# Mutations in a minibinder against a Rufibacter STAS/SEC14 domain-containing protein

The target was a STAS/SEC14 domain-containing protein from Rufibacter.

Target sequence: MKQDTILLQHTALYEITLHTLDQILKLNWVKPPSTADYRSGTLLFLDMIRQYNIKKIMSDNTHRGYPSPLELLWLSHRIIPVLCQTEVQQLAVVVPQDPNHARTLECCLMTSEVCYELQFFYTAADALDWLRKTPSHFNGKAVA

Starting binder sequence: MSSALFEFIEALVEELLELLKKNKGGITDEEIELYDFIQNLVRQLPPEEREEIEKSDEYKEFMEAFKKAMKKKEKQ

Predicted structure:
């Protein structure tokens, strides 16, 4: 069980885990962060995407609380372009529990110029299923 | 019916306007960047939605608040 996932970072506010067999990196916001903590955790997540050459990522926002538009602007303007310079192919977003918070996050990400597949989910389990079932753009090994 | 982009711009305008009203320490570089980003998003709206948002009282108040904040920065 522990060999299948590795806890790379753990704070009072978030966890970063690596699903080793699937090579999925997950950022889980366990409590609502301040803007500063949101930005530092997001930057660390980006560093780890690069360090582990990750192609499939999940951002779990179930317990994140209100995603302020300034945090989402920063994400869209500063982080998404850098993600497009990585090998990331899929981003699964588990939305906040509050429907209004979910809508704000969805609107931000839907209007961002992304260079990878983006999908929204209500649960981490469904997000993982999508990341595992979806053929990547170059994960097809056999070509007849 | 409002597009996802239109709704996102409304949320950004509302939040920045509130920050500008509360921030007595002067406008930050980040707030200037947010303003520029909002203007870029407004230019991406369909013509009808762009006209609708630019006519709104909240957007006009936002533009005036930003202009005042920039003038304060230049004097400091």
């Amino acid at each position: 069980m522990k060999q299948d996932t590795i806890l790379l970072q753990h704070t009072a506010l978030y966890e970063i885990t690596l699903h080793t067999l699937d090579q999925i990196l997950k950022l889980n916001w366990v409590k609502p962060p301040s803007t500063a903590d949101y930005r530092s955790g997001t930057l660390l997540f980006l560093d780890m995407i690069r360090q582990y050459n990750i192609k499939k990522i999940m951002s779990d926002n179930t317990h994140r609380g209100y995603p302020s538009p300034l945090e989402l602007l920063w994400l869209s303007h500063r982080i998404i372009p850098v993600l497009c310079q990585t090998e990331v192919q899929q981003l699964a977003v588990v939305v906040p529990q509050d429907p209004n918070h979910a809508r704000t996050l969805e609107c931000c990400l839907m209007t961002s110029e992304v260079c990878y597949e983006l999908q929204f989910f209500y649960t981490a389990a469904d997000a993982l299923d999508w990341l595992r079932k979806t053929p990547s753009h170059f994960n097809g090994k056999a070509v007849a | 019916m409002s597009s996802a982009l239109f709704e996102f711009i409304e949320a950004l305008v509302e939040e920045l306007l509130e920050l500008l009203k509360k921030n007595k320490g002067g406008i930050t570089d980040e707030e200037i960047e947010l303003y520029d980003f909002i203007q870029n998003l407004v230019r991406q709206l369909p013509p009808e939605e762009r006209e609708e948002i630019e006519k709104s009282d909240e957007y006009k108040e936002f533009m005036e608040a930003f202009k005042k904040a920039m003038k304060k920065k230049e004097k400091q």

All structures and binding outcomes described here were computed rather than measured.

## 1. L5E/L12Y/E15Y

The starting binder, the initial baseline, could not be placed reliably on the target, so its helix 1 residues L5, L12 and E15 had no assignable contacts. After L5E/L12Y/E15Y, the binder was predicted to bind more loosely. Its placement remained uncertain, leaving no structural explanation, and the mutations were dropped.

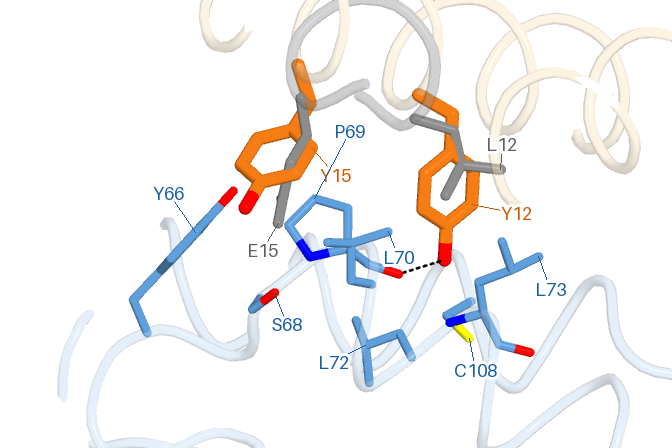
E15Y and L12Y with target residues including Y66, P69 and L70 (old side chains gray, new ones orange, target residues blue). Throughout, dashed lines are the polar contacts of just the one model drawn; a bond that most other predictions lack is treated as absent in the text.

## 2. E30Q

E30Q removed a negative charge from binder helix 2, at a position with no established partner. Against the baseline, the predicted binding advantage went to the unmutated binder. Neither had a dependable binding mode, but this lone substitution suggested that the carboxylate was useful. E30 was retained.

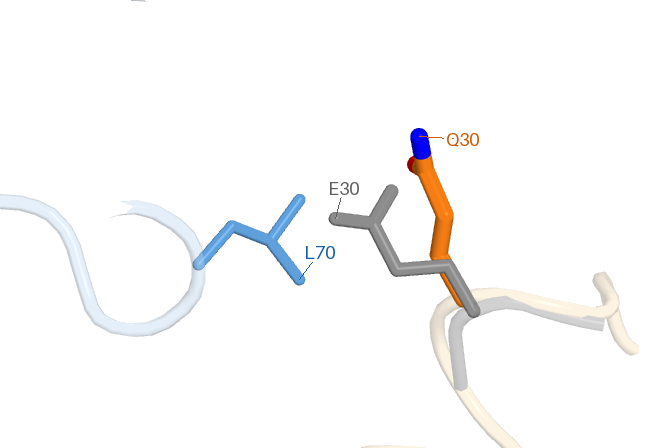
E30Q with target L70, the old binder superimposed on the new pose.

## 3. L12F/E30K/F37H

L12F/E30K/F37H enlarged a leucine in helix 1, reversed a charge in helix 2 and made a ring in that helix more polar. None of the original residues had defined contacts. The modelling suggested that this design might well bind less tightly than the baseline. It found no convincing position on the target, so the cause was unresolved, and it was discarded.

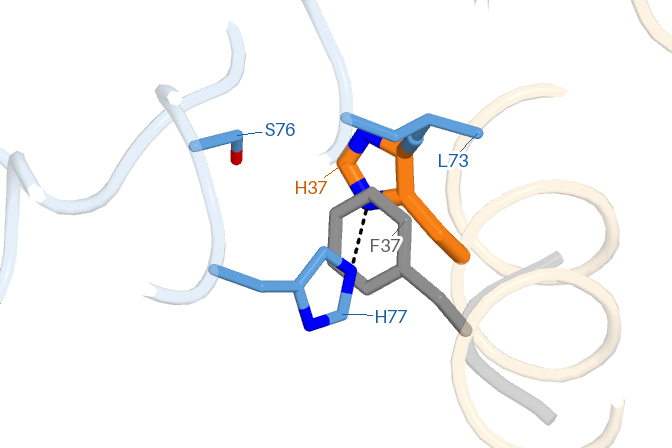
F37H with target L73, S76 and H77.

## 4. E7A/F8Y/L19G

E7A/F8Y/L19G altered helix 1 residues whose partners were likewise unknown. After these mutations, the computed affinity was lower, and the baseline stood. No trustworthy interface emerged. Glycine may have destabilized the helix, although its effect was not tested separately.

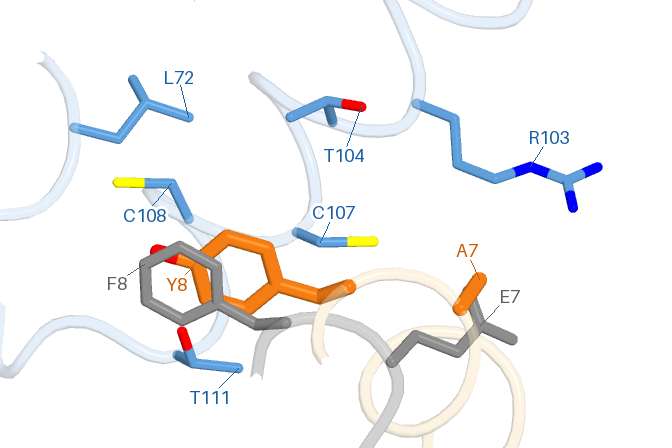
F8Y and E7A with target residues including R103, T104, C107 and C108.

## 5. E7I/F8M/E33D

E7I/F8M/E33D replaced an acid and an aromatic ring in helix 1 and shortened an acid in helix 2, all without assigned contacts. The resulting binder was expected to bind more loosely and was not kept. Its orientation on the target was too uncertain to show why.

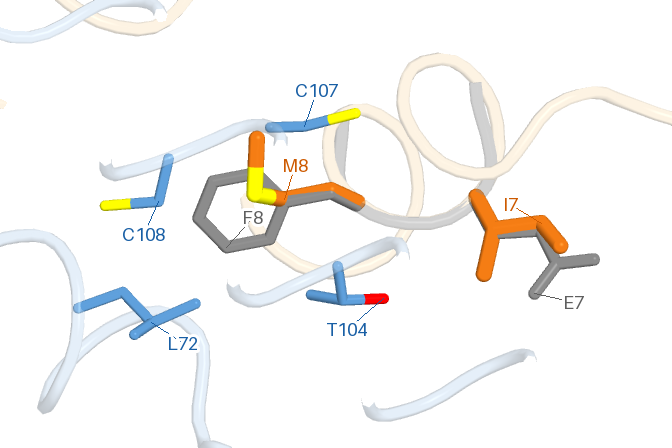
F8M and E7I with target L72, T104, C107 and C108, the old binder superimposed on the new pose.

## 6. F37W

F37W enlarged an aromatic side chain in helix 2 that had no defined partner. In predicted binding, the advantage over the baseline went to the variant by a wide margin.

The binder now adopted a well-defined position, with W37 resting against target L72, L73, S76, H77 and C108. These residues lay in two helical segments, and the broad indole probably spanned the surface between them more fully than a phenyl ring could. The gain belonged to this mutation alone, and the design became the baseline.

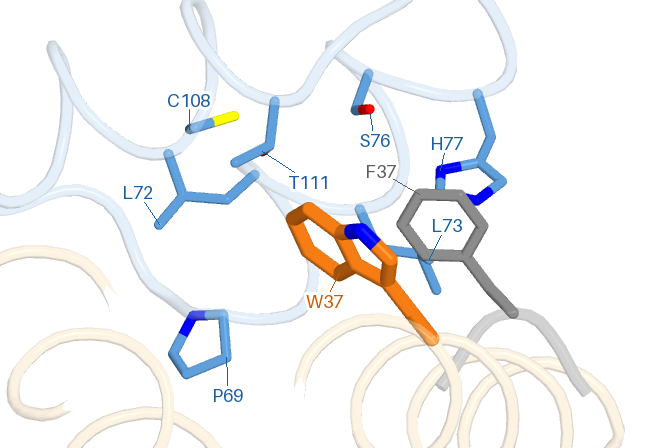
F37W with target residues including L72, L73, S76, H77 and C108.

## 7. A11D/R43K/K75A

Binder A11, in helix 1, grazed target Y66, whereas R43 in helix 2 and K75 in helix 4 made no persistent contact. The predictions indicated that A11D/R43K/K75A might well bind more tightly than the baseline.

D11 formed a salt bridge with target R103, while binder K43 and A75 stayed unengaged. The new charge pair was the likeliest source of the gain, although it was not isolated. All three mutations were carried forward.

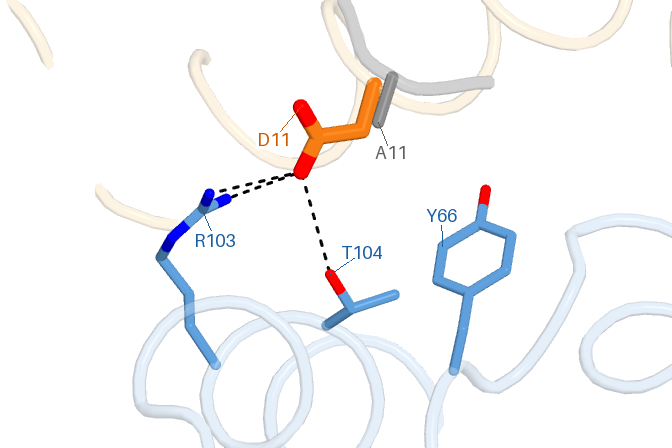
A11D with target Y66, R103 and T104.

## 8. L16T/N23A/V42I

Binder L16 in helix 1, N23 in a loop and V42 in helix 2 all lacked stable contact with the target. After L16T/N23A/V42I, the predicted affinity was higher, and this design became the baseline.

T16 only brushed target P69, the other new residues remained unengaged, and binder F8 lost its packing against target L72. These contacts did not account for the improvement.

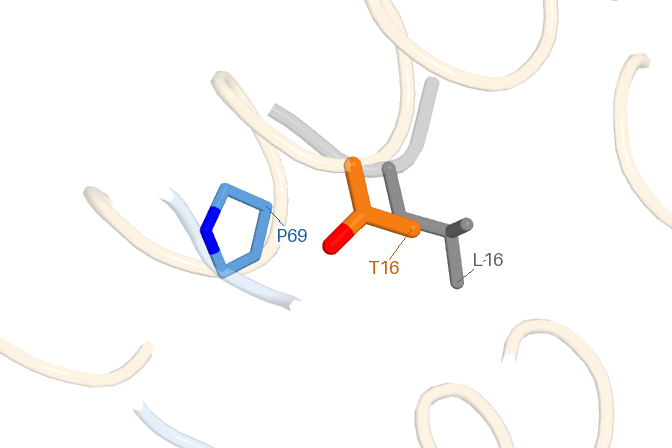
L16T with target P69.

## 9. L12F/L34Y/L41R

Binder L12, in helix 1, lay against target P69. In helix 2, L34 met target P69 and L73, and L41 lightly touched target T111. After L12F/L34Y/L41R, the binder was predicted to bind far more loosely, and the baseline was retained.

F12 reached target P69, L70 and L73. Y34 contacted target L73, W74 and H77 and hydrogen-bonded to the W74 backbone, while R41 had no lasting partner. Binder A4 and L5 gained packing against target C107, as did F8 against target P69. However, the salt bridge from D11 to target R103 disappeared, along with the packing of E33 against target L73 and of W37 against target L72. The larger side chains may have shifted the binder, trading valuable interactions for poorer ones.

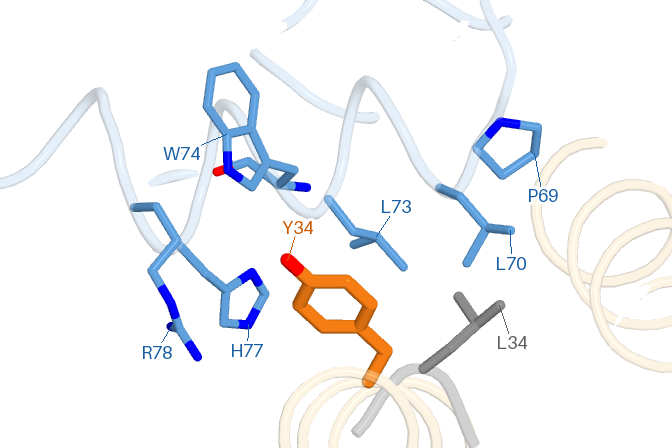
L34Y with target residues including P69, L73, W74 and H77.

## 10. L5H/E7A/E30A

In helix 1, binder L5 skimmed target T111 and E7 formed a salt bridge with target R103. In helix 2, E30 formed one with target R39. When L5H/E7A/E30A was compared with the baseline, predicted binding favored the baseline, which was kept.

H5 packed against target T111, but both salt bridges were gone: A7 had no regular partner, and A30 only grazed target L70 and L73. Lost charge pairing plausibly outweighed the added packing, consistent with the earlier cost of E30Q.

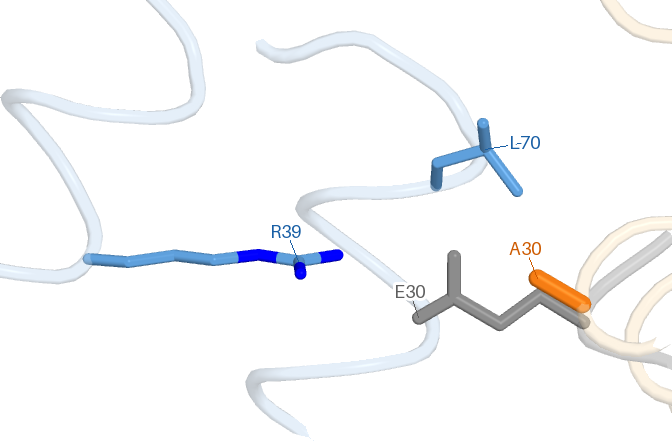
E30A with target R39 and L70.

## 11. L19M

Binder L19, in helix 1, rested against target L70. Taken alone, the L19M variant was modelled as likely to bind about as tightly as the baseline. M19 kept the same partner, and binder F8 recovered its packing against target L72. Either aliphatic side chain apparently served to cover target L70, and the mutation was not adopted.

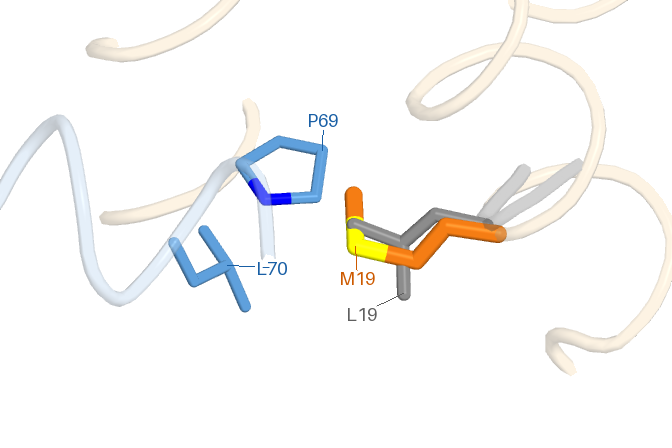
L19M with target P69 and L70.

## 12. E7Y/E14K/D36N

Binder E7 was paired with target R103, while E14 in helix 1 and D36 in helix 2 had no consistent contacts. After E7Y/E14K/D36N, the computed affinity was essentially unchanged, and the baseline stood.

Y7 made only marginal contact with target R103, and the other new residues remained unengaged. The salt bridge from position 7 therefore appeared dispensable, perhaps because binder D11 already paired with the same arginine.

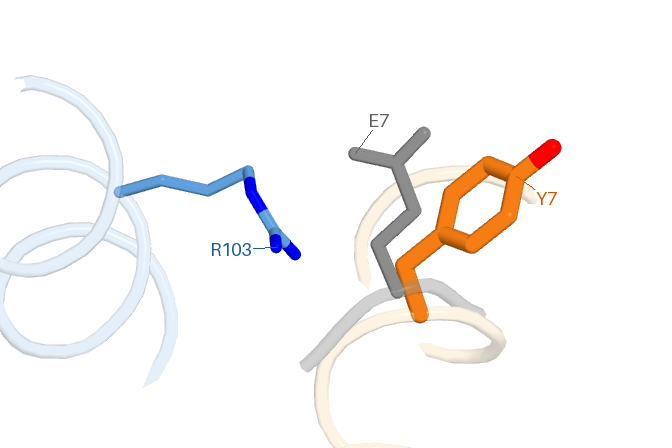
E7Y with target R103.

## 13. A4P/E7L/E15G

Along binder helix 1, A4 brushed target C107, E7 paired with target R103, and E15 lay against target Y66 and P69. After A4P/E7L/E15G, the binder was expected to bind much as before.

The new residues made only light contacts: P4 with target C107 and T111, L7 with target R103 and C107, and G15 with target Y66 and P69. Meanwhile, binder L5 settled against target T111, and D11 gained packing and a hydrogen bond with target T104. Gains and losses may have cancelled. The design was not carried forward.

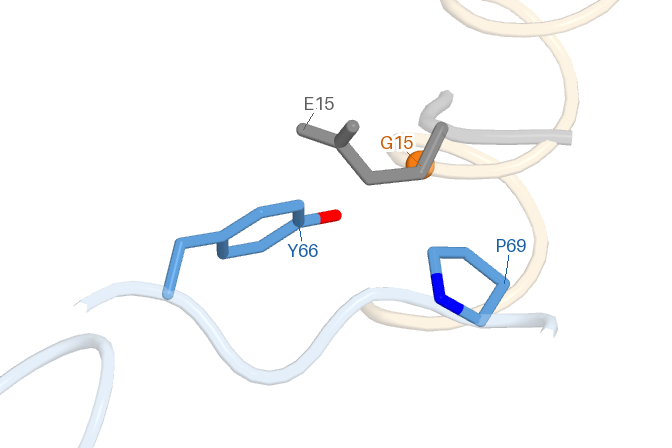
E15G with target Y66 and P69.

## 14. L12Y/L19M/E33D

Binder L12 and L19 contacted target P69 and L70, respectively, while E33 in helix 2 lay against target L73 and formed a salt bridge with target R78. The modelling suggested that L12Y/L19M/E33D might well bind far less tightly than the baseline, and the design was discarded.

The binder could no longer be placed reliably. Because L19M alone had been neutral, the other mutations were the likelier causes. Tyrosine may have crowded target P69, or aspartate may have been too short to reach target R78.

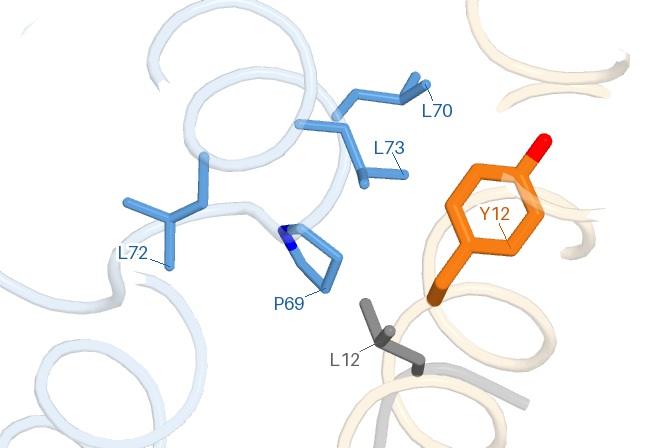
L12Y with target P69, L70, L72 and L73.

## 15. A4P/E10A/Q44K

Binder A4 lightly touched target C107, whereas E10 in helix 1 and Q44 in helix 2 had no sustained contacts. After A4P/E10A/Q44K, the predicted affinity was higher, and the design became the baseline.

P4 packed against target R103, K44 grazed target T111, and A10 remained unengaged. Binder W37 also regained packing against target C108. Proline is often tolerated near the start of a helix and may have helped seat this one. However, A4P had also appeared in the neutral design 13, so it could not be credited alone.

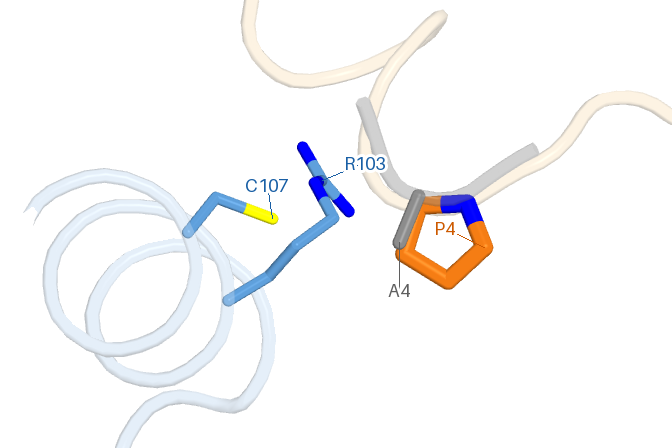
A4P with target R103 and C107.

## 16. L12P/E30A/L34M

Binder L12 rested against target P69, E30 paired with target R39 and contacted target L70, and L34 met target P69 and L73. After L12P/E30A/L34M, the binder was predicted to bind far more loosely, and the baseline was kept.

No dependable binding mode remained. A proline in the middle of helix 1 probably disrupted its backbone, although removing the acid at position 30 and changing the shape at position 34 could also have contributed.

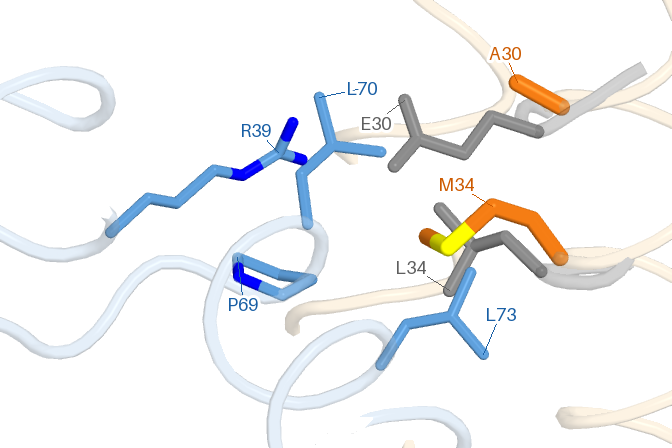
L34M and E30A with target R39, P69, L70 and L73.

## Final design and target preferences

Design 15 was the best overall, with predicted binding far stronger than that of the starting binder. It carried A4P/E10A/A11D/L16T/N23A/F37W/V42I/R43K/Q44K/K75A.

Final binder sequence: MSSPLFEFIADLVEETLELLKKAKGGITDEEIELYDWIQNLIKKLPPEEREEIEKSDEYKEFMEAFKKAMKKKEAQ

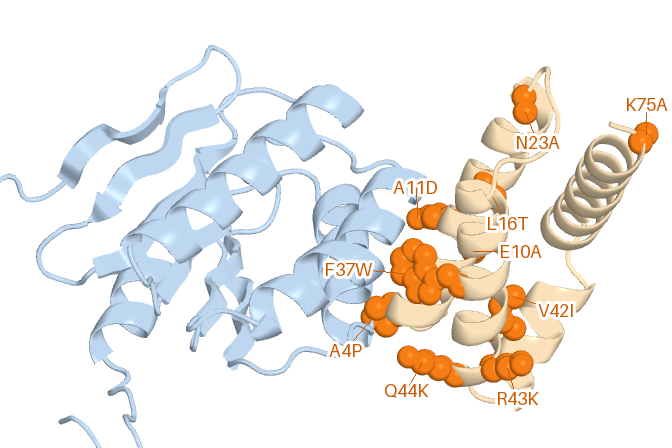
The whole final complex, with the target pale blue, the binder pale orange and side chains that differ from the start shown as orange spheres.

The predictions most clearly favored tryptophan at binder position 37, against target L72, L73, S76, H77 and C108. The best design surrounded it with hydrophobic side chains from helices 1 and 2. Binder L12, L19 and L34 covered target P69, L70 and L73, F8 met target T104, C107 and C108, and L41 met target T111. Further packing came from binder E15 against target Y66 and P69, and from P4 and E7 against target R103. Position 19 accepted methionine, and position 7 appeared to tolerate uncharged residues.

The predictions also favored acids facing the target's arginines: binder D11 with R103, E30 with R39, and E33 with R78. They disfavored removing the charge at position 30. They also disfavored designs with an aromatic residue or proline at position 12, a shorter acid at position 33, or replacements for F8, L34 or L41, although those changes were only tested alongside others.